Engineer: The target is an ECF-subfamily RNA polymerase sigma-70 factor from Chitinophaga, or possibly one domain of it: MKHLPDTALLERMQAYNDRAAFDELYHRYWEQLYMAAYARLQQEADAKDCLQEVFVALWHKRRELRIEGPLGSYLHVALKYRVLNHLRSHLNYQKHLDIFSAIPPAVFDRADDRLALAEIQQIIAQTVAALPEKTRQVYLLSRQEQLSVREMADQLGVSQQTIKNQLTTALKRLKDALAGFK

The starting design is a 70-residue minibinder: PTPPKQLLEYVLDELEKVNPDLAEFLREYFKNWSDEEIEFEDVFAVLAISPLGNLEEIMERVRRVERAEQ

Predicted complex (target, then binder):
């Protein structure tokens, strides 16, 4: 088992329900995934739960999975998604307030800026709805999933440069729509 | 009043904590911009694509505060 490549272990796991192949994949990746989760969660129990969720899902969905590219990259993306969901379920509202409360009051005149903020958010929503499909997909991933450019590229089956181009398009369209608001 | 460049740097520093790769892309995107070219609209565009806030929840909180002040 130790000398088999990941692709061979994955095939054994998928085609033959080979528990020993699954256990070897776990031993190869558990420590690096744990350290990645712990770096963000700073809680041993939470990091272990996220790690466990990744491998439980890998086993249960083994016959359905179509993993393109390195297994390690897939596992890190899956872990990052679990970590993100864990953080969102517990701290999403508080993190939201913390970020906007750090913006100086001069950006938001008190009464007028509250109405302006709502109008700004509506302009953003309208702009996103009008984005080309591929650009909107990248926008949603960048905002909702906390994925790296590489991870977005892997998820959408495109190059990293394509992701960068889509992010640039979204930025330009959002700026242009918001500039008209003035 | 805080210049748009200073606010952008704050936002990018916060983004780096949760998505360093996206923060690096955005720093490279603005790399050759002068401080005067950076506007508040750029800051809002960065916030819109960043996982740093729930814009819909902000709208609801603002509406709730405004109702209570009436």
């Amino acid at each position: 088992m130790k000398h088999l490549p990941d692709t061979a272990l994955l095939e054994r796991m998928q085609a033959y329900n080979d528990r020993a192949a699954f256990d070897e994949l776990y031993h190869r990746y558990w420590e690096q995934l744990y350290m990645a989760a712990y770096a963000r969660l700073q809680q041993e129990a939470d990091a272990k739960d996220c790690l466990q969720e990744v491998f439980v899902a890998l086993w249960h969905k083994r016959r359905e999975l179509r993993i393109e590219g390195p297994l390690g990259s897939y596992l890190h993306v899956a872990l990052k998604y679990r970590v993100l969901n864990h953080l969102r379920s517990h701290l999403n509202y508080q993190k939201h307030l913390d970020i906007f409360s750090a913006i100086p009051p001069a950006v938001f005149d008190r009464a007028d800026d509250r109405l302006a903020l709502a109008e700004i958010q509506q302009i953003i929503a309208q702009t996103v709805a009008a984005l080309p499909e591929k650009t909107r997909q990248v926008y949603l991933l960048s905002r909702q999933e906390q994925l790296s450019v590489r991870e977005m590229a892997d998820q959408l089956g495109v190059s990293q440069q394509t992701i960068k181009n889509q992010l640039t398009t979204a930025l330009k369209r959002l700026k242009d729509a918001l500039a008209g608001f003035k | 009043p805080t210049p748009p460049k200073q606010l952008l740097e704050y936002v990018l520093d916060e983004l780096e904590k949760v998505n360093p790769d996206l923060a690096e892309f955005l720093r490279e995107y603005f790399k050759n911009w002068s401080d005067e070219e950076i506007e508040f609209e750029d800051v809002f565009a960065v916030l819109a694509i960043s996982p740093l806030g729930n814009l819909e929840e902000i709208m609801e909180r603002v509406r709730r505060v405004e109702r209570a002040e009436q």

Where does it sit?

Analyst: Mostly against target helices. Binder helices 2 and 3 cover a hydrophobic surface including the target's I120, I124, L167, L171 and L174, bordered by lysines. Helices 1 and 4 reach the region around target I99 and F100. All structures and outcomes here are predictions, not experimental findings.

Engineer: The starting design is the current lead. Does L22F, in its helix 2, favour binding or disfavour it?

Analyst: Neither, the predictions suggest. L22 grazes target S142 and L167, while phenylalanine rests against both and M152. The binder shifts and loses contacts with target R143, which may offset the fuller packing.

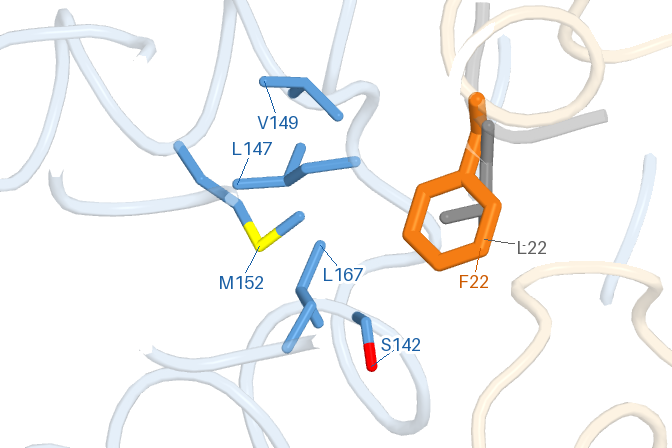
L22F near target S142, M152 and L167, with the old side chain gray, the new one orange and target residues blue. Here and below, any dashes link polar atoms that lie close in one sampled model; the text goes by what most predictions agree on, which may be fewer bonds.

Engineer: Is the F44Y variant, in helix 3, a tighter or a looser binder?

Analyst: Neither; predicted affinity matches the current lead. The ring keeps target I120 and trades F108 for A111, so there seems to be room for a hydroxyl.

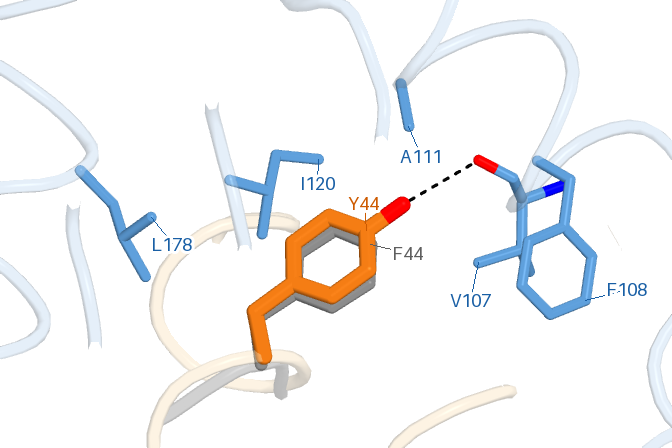
F44Y with target F108, A111 and I120.

Engineer: Is F25E, in helix 2, deleterious to binding?

Analyst: Yes, it is predicted to be. F25 lies against target K164 and L167. Glutamate forms a salt bridge with K164 and touches V149, but leaves L167. The charge pair probably cannot replace the ring's hydrophobic packing.

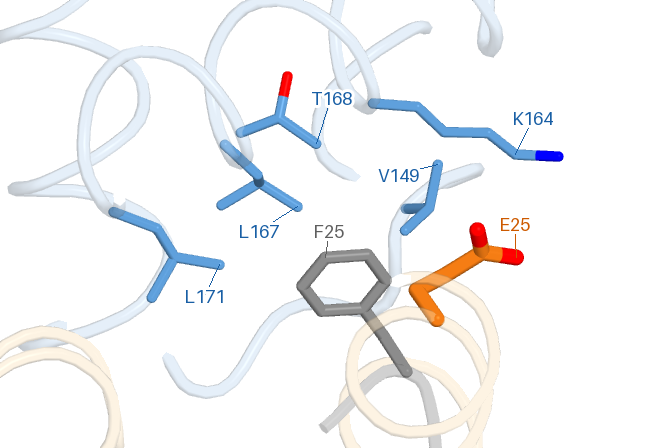
F25E with target V149, K164 and L167.

Engineer: How does D21F, in the same helix, change affinity?

Analyst: It probably leaves predicted affinity unchanged. D21 touches target S148 and V149 and hydrogen-bonds to the V149 backbone. Phenylalanine keeps only S148, but the shifted binder gains backbone-mediated hydrogen bonds between its V18 and target Q146, which may compensate.

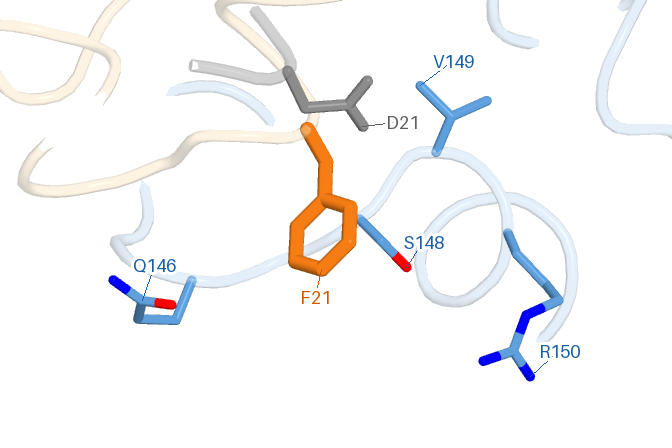
D21F with target Q146, S148 and V149.

Engineer: Does I58Y, in helix 4, strengthen binding?

Analyst: No, modelled binding stays about the same. I58 leans on target F100, whereas tyrosine finds no lasting partner. That contact appears dispensable.

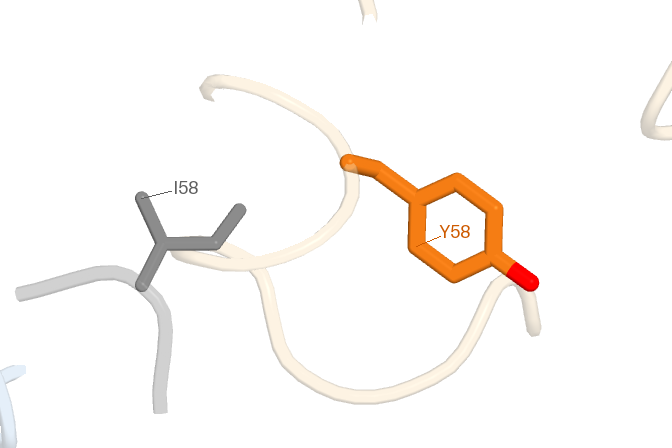
I58Y, with the old binder overlaid on the new pose and no target residue close enough to draw.

Engineer: How would E57Y, next door, change the interaction?

Analyst: It likely wouldn't change it, by the predictions. Neither side chain holds a contact with the target, so the added ring has nothing to pack against.

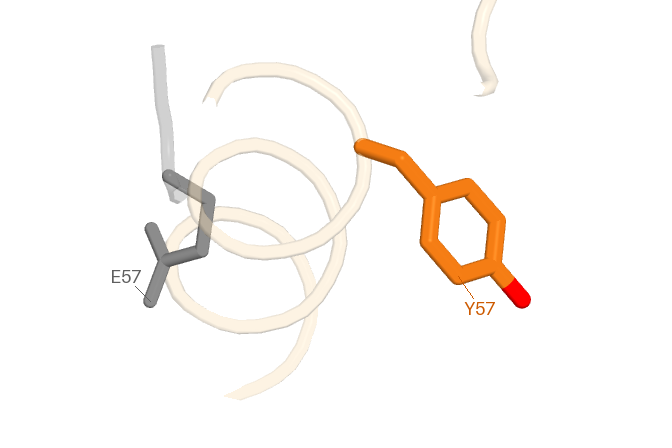
E57Y, with the old binder laid over the new pose and no target residue near enough to show.

Engineer: Does D21L favour binding or disfavour it?

Analyst: It strongly disfavours predicted binding. Leucine keeps target S148 but loses the packing and hydrogen bond at V149. Phenylalanine loses those too, so that cannot be the whole explanation. The difference may be that leucine brings no compensating contacts from binder V18.

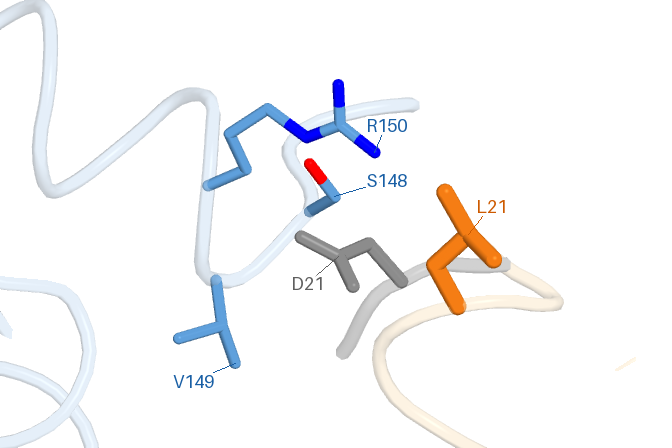
D21L with target S148, V149 and R150.

Engineer: Is the E57D variant tighter or looser?

Analyst: Neither, in the modelling. The shorter acid also stays clear of the target, consistent with this position lying outside the interface.

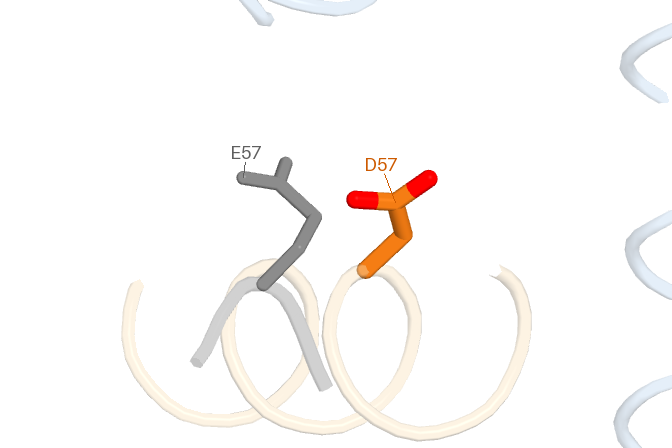
E57D, with the old binder superimposed on the new pose and no target residue within drawing range.

Engineer: Is L52N, in the loop after helix 3, deleterious?

Analyst: No, it is predicted to be neutral. Leucine has no steady partner, and asparagine only brushes target R143 and Q146. Neighbouring binder P51 slips off R143, without evident cost.

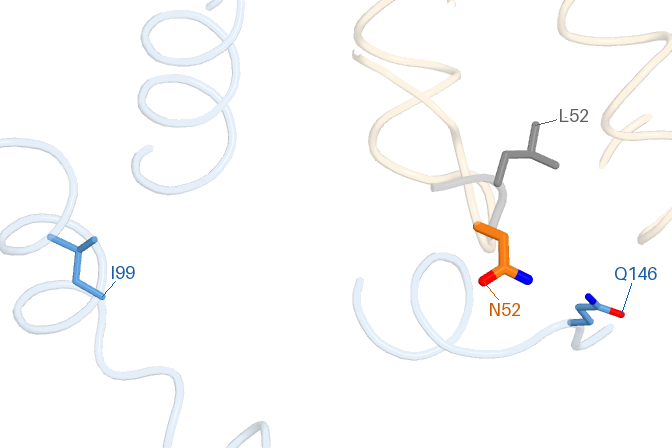
L52N with target I99 and Q146.

Engineer: How does E41I, in helix 3, change affinity?

Analyst: It probably lowers it, as computed. E41 packs against target L178, A179 and K182, forming a salt bridge with that lysine. Isoleucine keeps L178 and A179 and adds K175, but cannot pair with a charge. An acid plausibly suits this lysine-rich edge better.

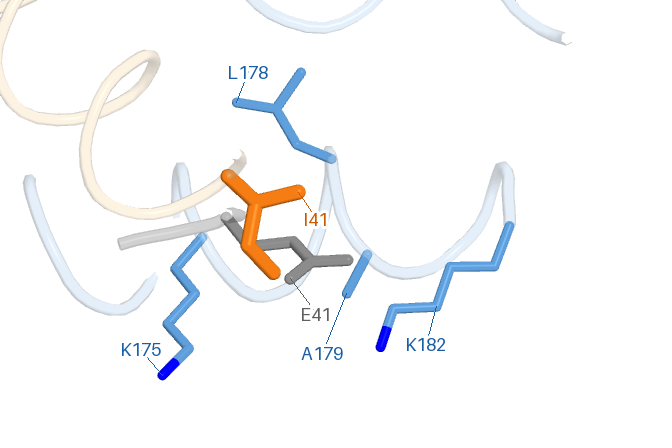
E41I with target K175, L178, A179 and K182.

Engineer: Does E39N, in the loop before helix 3, strengthen binding?

Analyst: No, predicted binding gets weaker. E39's salt bridge with target K182 goes, asparagine makes no stable contact, and binder E41 stops packing against K182. Lost negative charge may matter, though the E39 bridge also disappears in neutral trials.

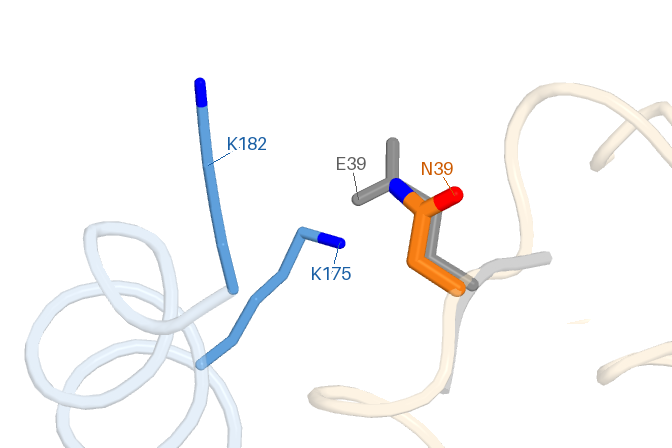
E39N with target K175 and K182.

Engineer: How would F40W, in helix 3, change the interaction?

Analyst: It is expected to make little difference. Phenylalanine touches target V107 and tryptophan does not, suggesting that this contact contributes little.

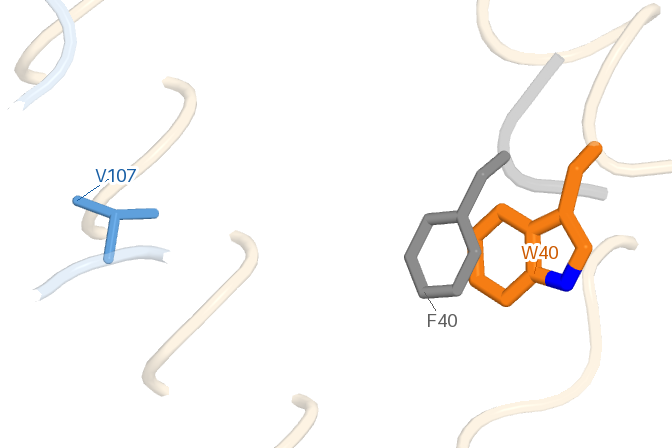
F40W with target V107.

Engineer: Does S50D, just after helix 3, favour binding or disfavour it?

Analyst: It disfavours it in the predictions. Both residues hydrogen-bond to target R143 through their backbone, and the shifted binder even gains packing on target I99 and L117. The contacts don't explain the decline.

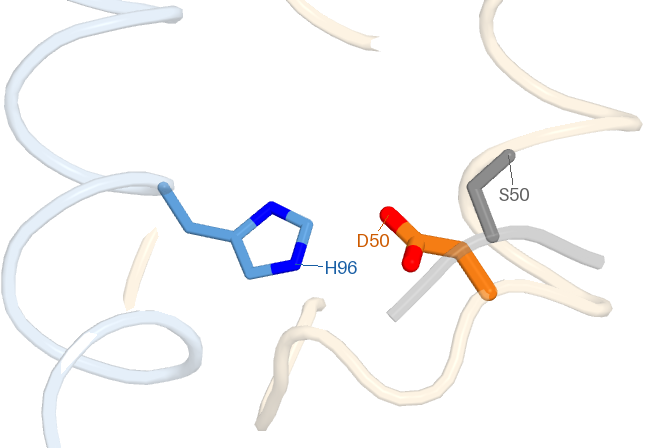
S50D with target H96.

Engineer: Is the D21Q variant tighter or looser?

Analyst: Looser, as modelled. Glutamine keeps target S148 and hydrogen-bonds to the backbone of V149 and R150, but no longer packs on V149. Binder E41 also loses its bridge to target K182. Hydrogen bonding alone evidently isn't enough here; aspartate's short reach or charge may help.

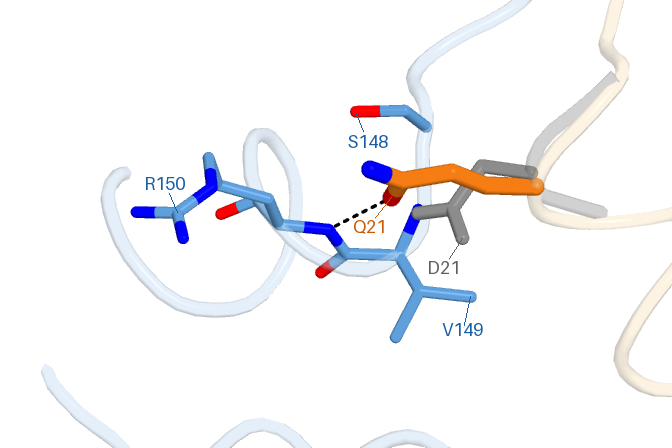
D21Q with target S148, V149 and R150.

Engineer: Is F25Y deleterious?

Analyst: Yes, the predictions say so. Tyrosine retains target K164 and L167 and adds hydrogen bonds to T168 and the K164 backbone. But the binder moves, and its D21 stops packing on target V149. Together with F25E, this suggests the spot prefers a nonpolar side chain.

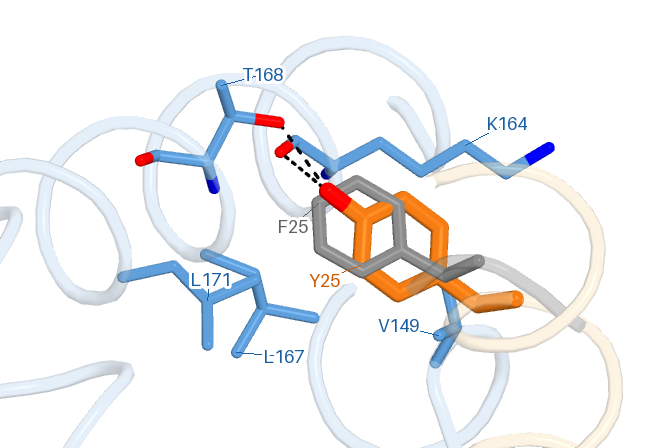
F25Y with target V149, K164, L167 and T168.

Engineer: How does P1L, at the binder's N-terminus, change affinity?

Analyst: Predicted affinity is probably unchanged, as both residues merely skim target A106. Binder E41's bridge to target K182 is lost here without penalty, so that bridge alone may not explain E41I or D21Q. No mutation so far is carried forward.

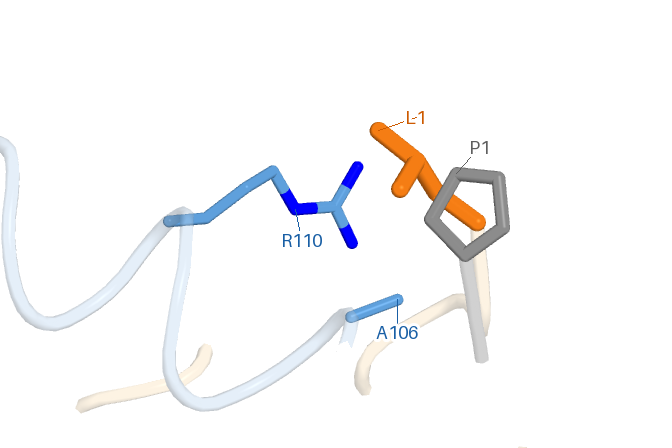
P1L with target A106 and R110.

Engineer: Does E66K, in helix 4, strengthen binding?

Analyst: Yes, it strengthens predicted binding and becomes the current lead. Glutamate has no steady contact, and lysine only grazes target F181. However, the binder resettles: its Q6, L7 and Y10 now pack on target I99, F100 and H96, respectively. It gives up contacts with target K182 and V107, and a hydrogen bond to R143. The gain plausibly comes from this reseating of helix 1.

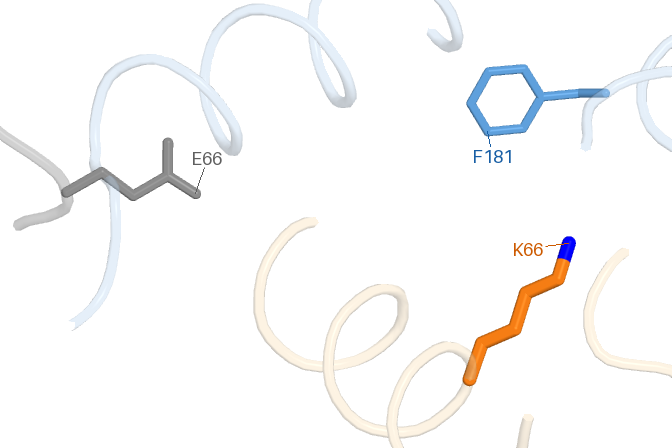
E66K with target F181, the old binder overlaid on the new pose.

Engineer: With E66K in place, how would E60I, also in helix 4, change the interaction?

Analyst: It would strengthen it, by prediction, and it is kept. E60 sits near target D113, acid against acid, whereas isoleucine packs on that residue. Binder R63 leaves target I120 and forms a salt bridge with D112, while binder M59 takes up I120 and F44 gains target F181. Relieving the repulsion probably lets helix 4 settle against this acidic patch.

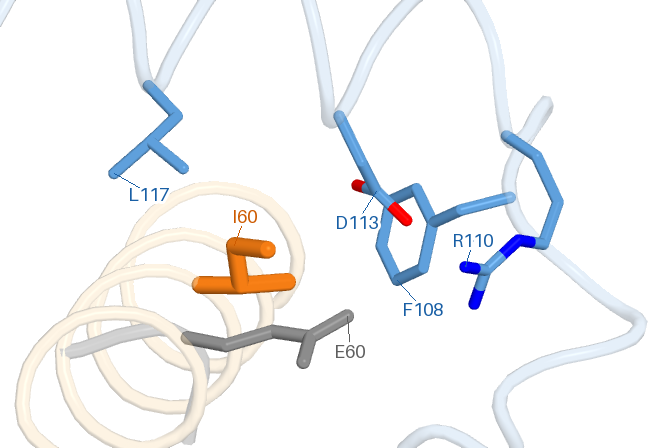
E60I with target F108, R110, D113 and L117.

Engineer: Which design comes out best overall?

Analyst: E60I/E66K, predicted to bind far better than the start, with a confidently modelled interface: PTPPKQLLEYVLDELEKVNPDLAEFLREYFKNWSDEEIEFEDVFAVLAISPLGNLEEIMIRVRRVKRAEQ

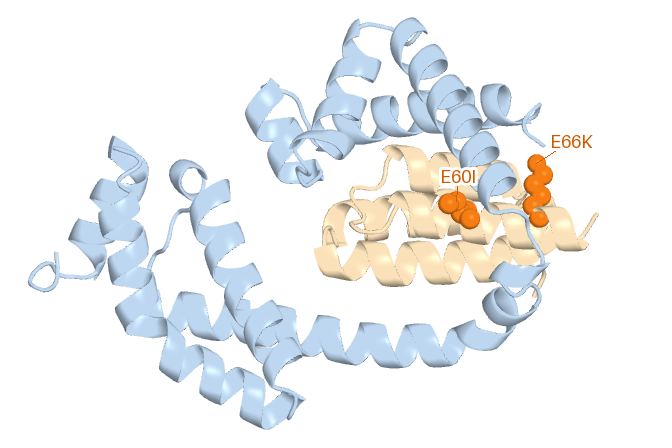
The final complex, with the target pale blue, the binder pale orange and the E60I/E66K side chains as orange spheres.

Engineer: What does this target want from a binder?

Analyst: The predictions favour a hydrophobic centre. Binder F25, L26 and Y29 cover the target helix bearing L167 and L171, while F44, A45, A48 and I49 cover target I120, I124, Y139 and L174. Position 25 does best as phenylalanine, while 44 also accepts tyrosine. The backbone of binder residues 48 to 50 hydrogen-bonds to target Y139, S142 and R143, and helix 1 packs on target H96, I99 and F100.

Around that centre, they favour matched charges: acids at binder 39, 41 and 42 toward the target's K175 and K182 edge, and R63 and R64 facing target D112 and D113. Isoleucine suits binder position 60, and lysine suits 66, where it ends up hydrogen-bonded to the target's F181 backbone. Aspartate is worth keeping at 21, although phenylalanine is tolerated.

They argue against acids at binder 50, 60 and 66, polar replacements at 25, and leucine or glutamine at 21. Extra bulk at peripheral positions such as 40, 57 and 58 brings no predicted benefit.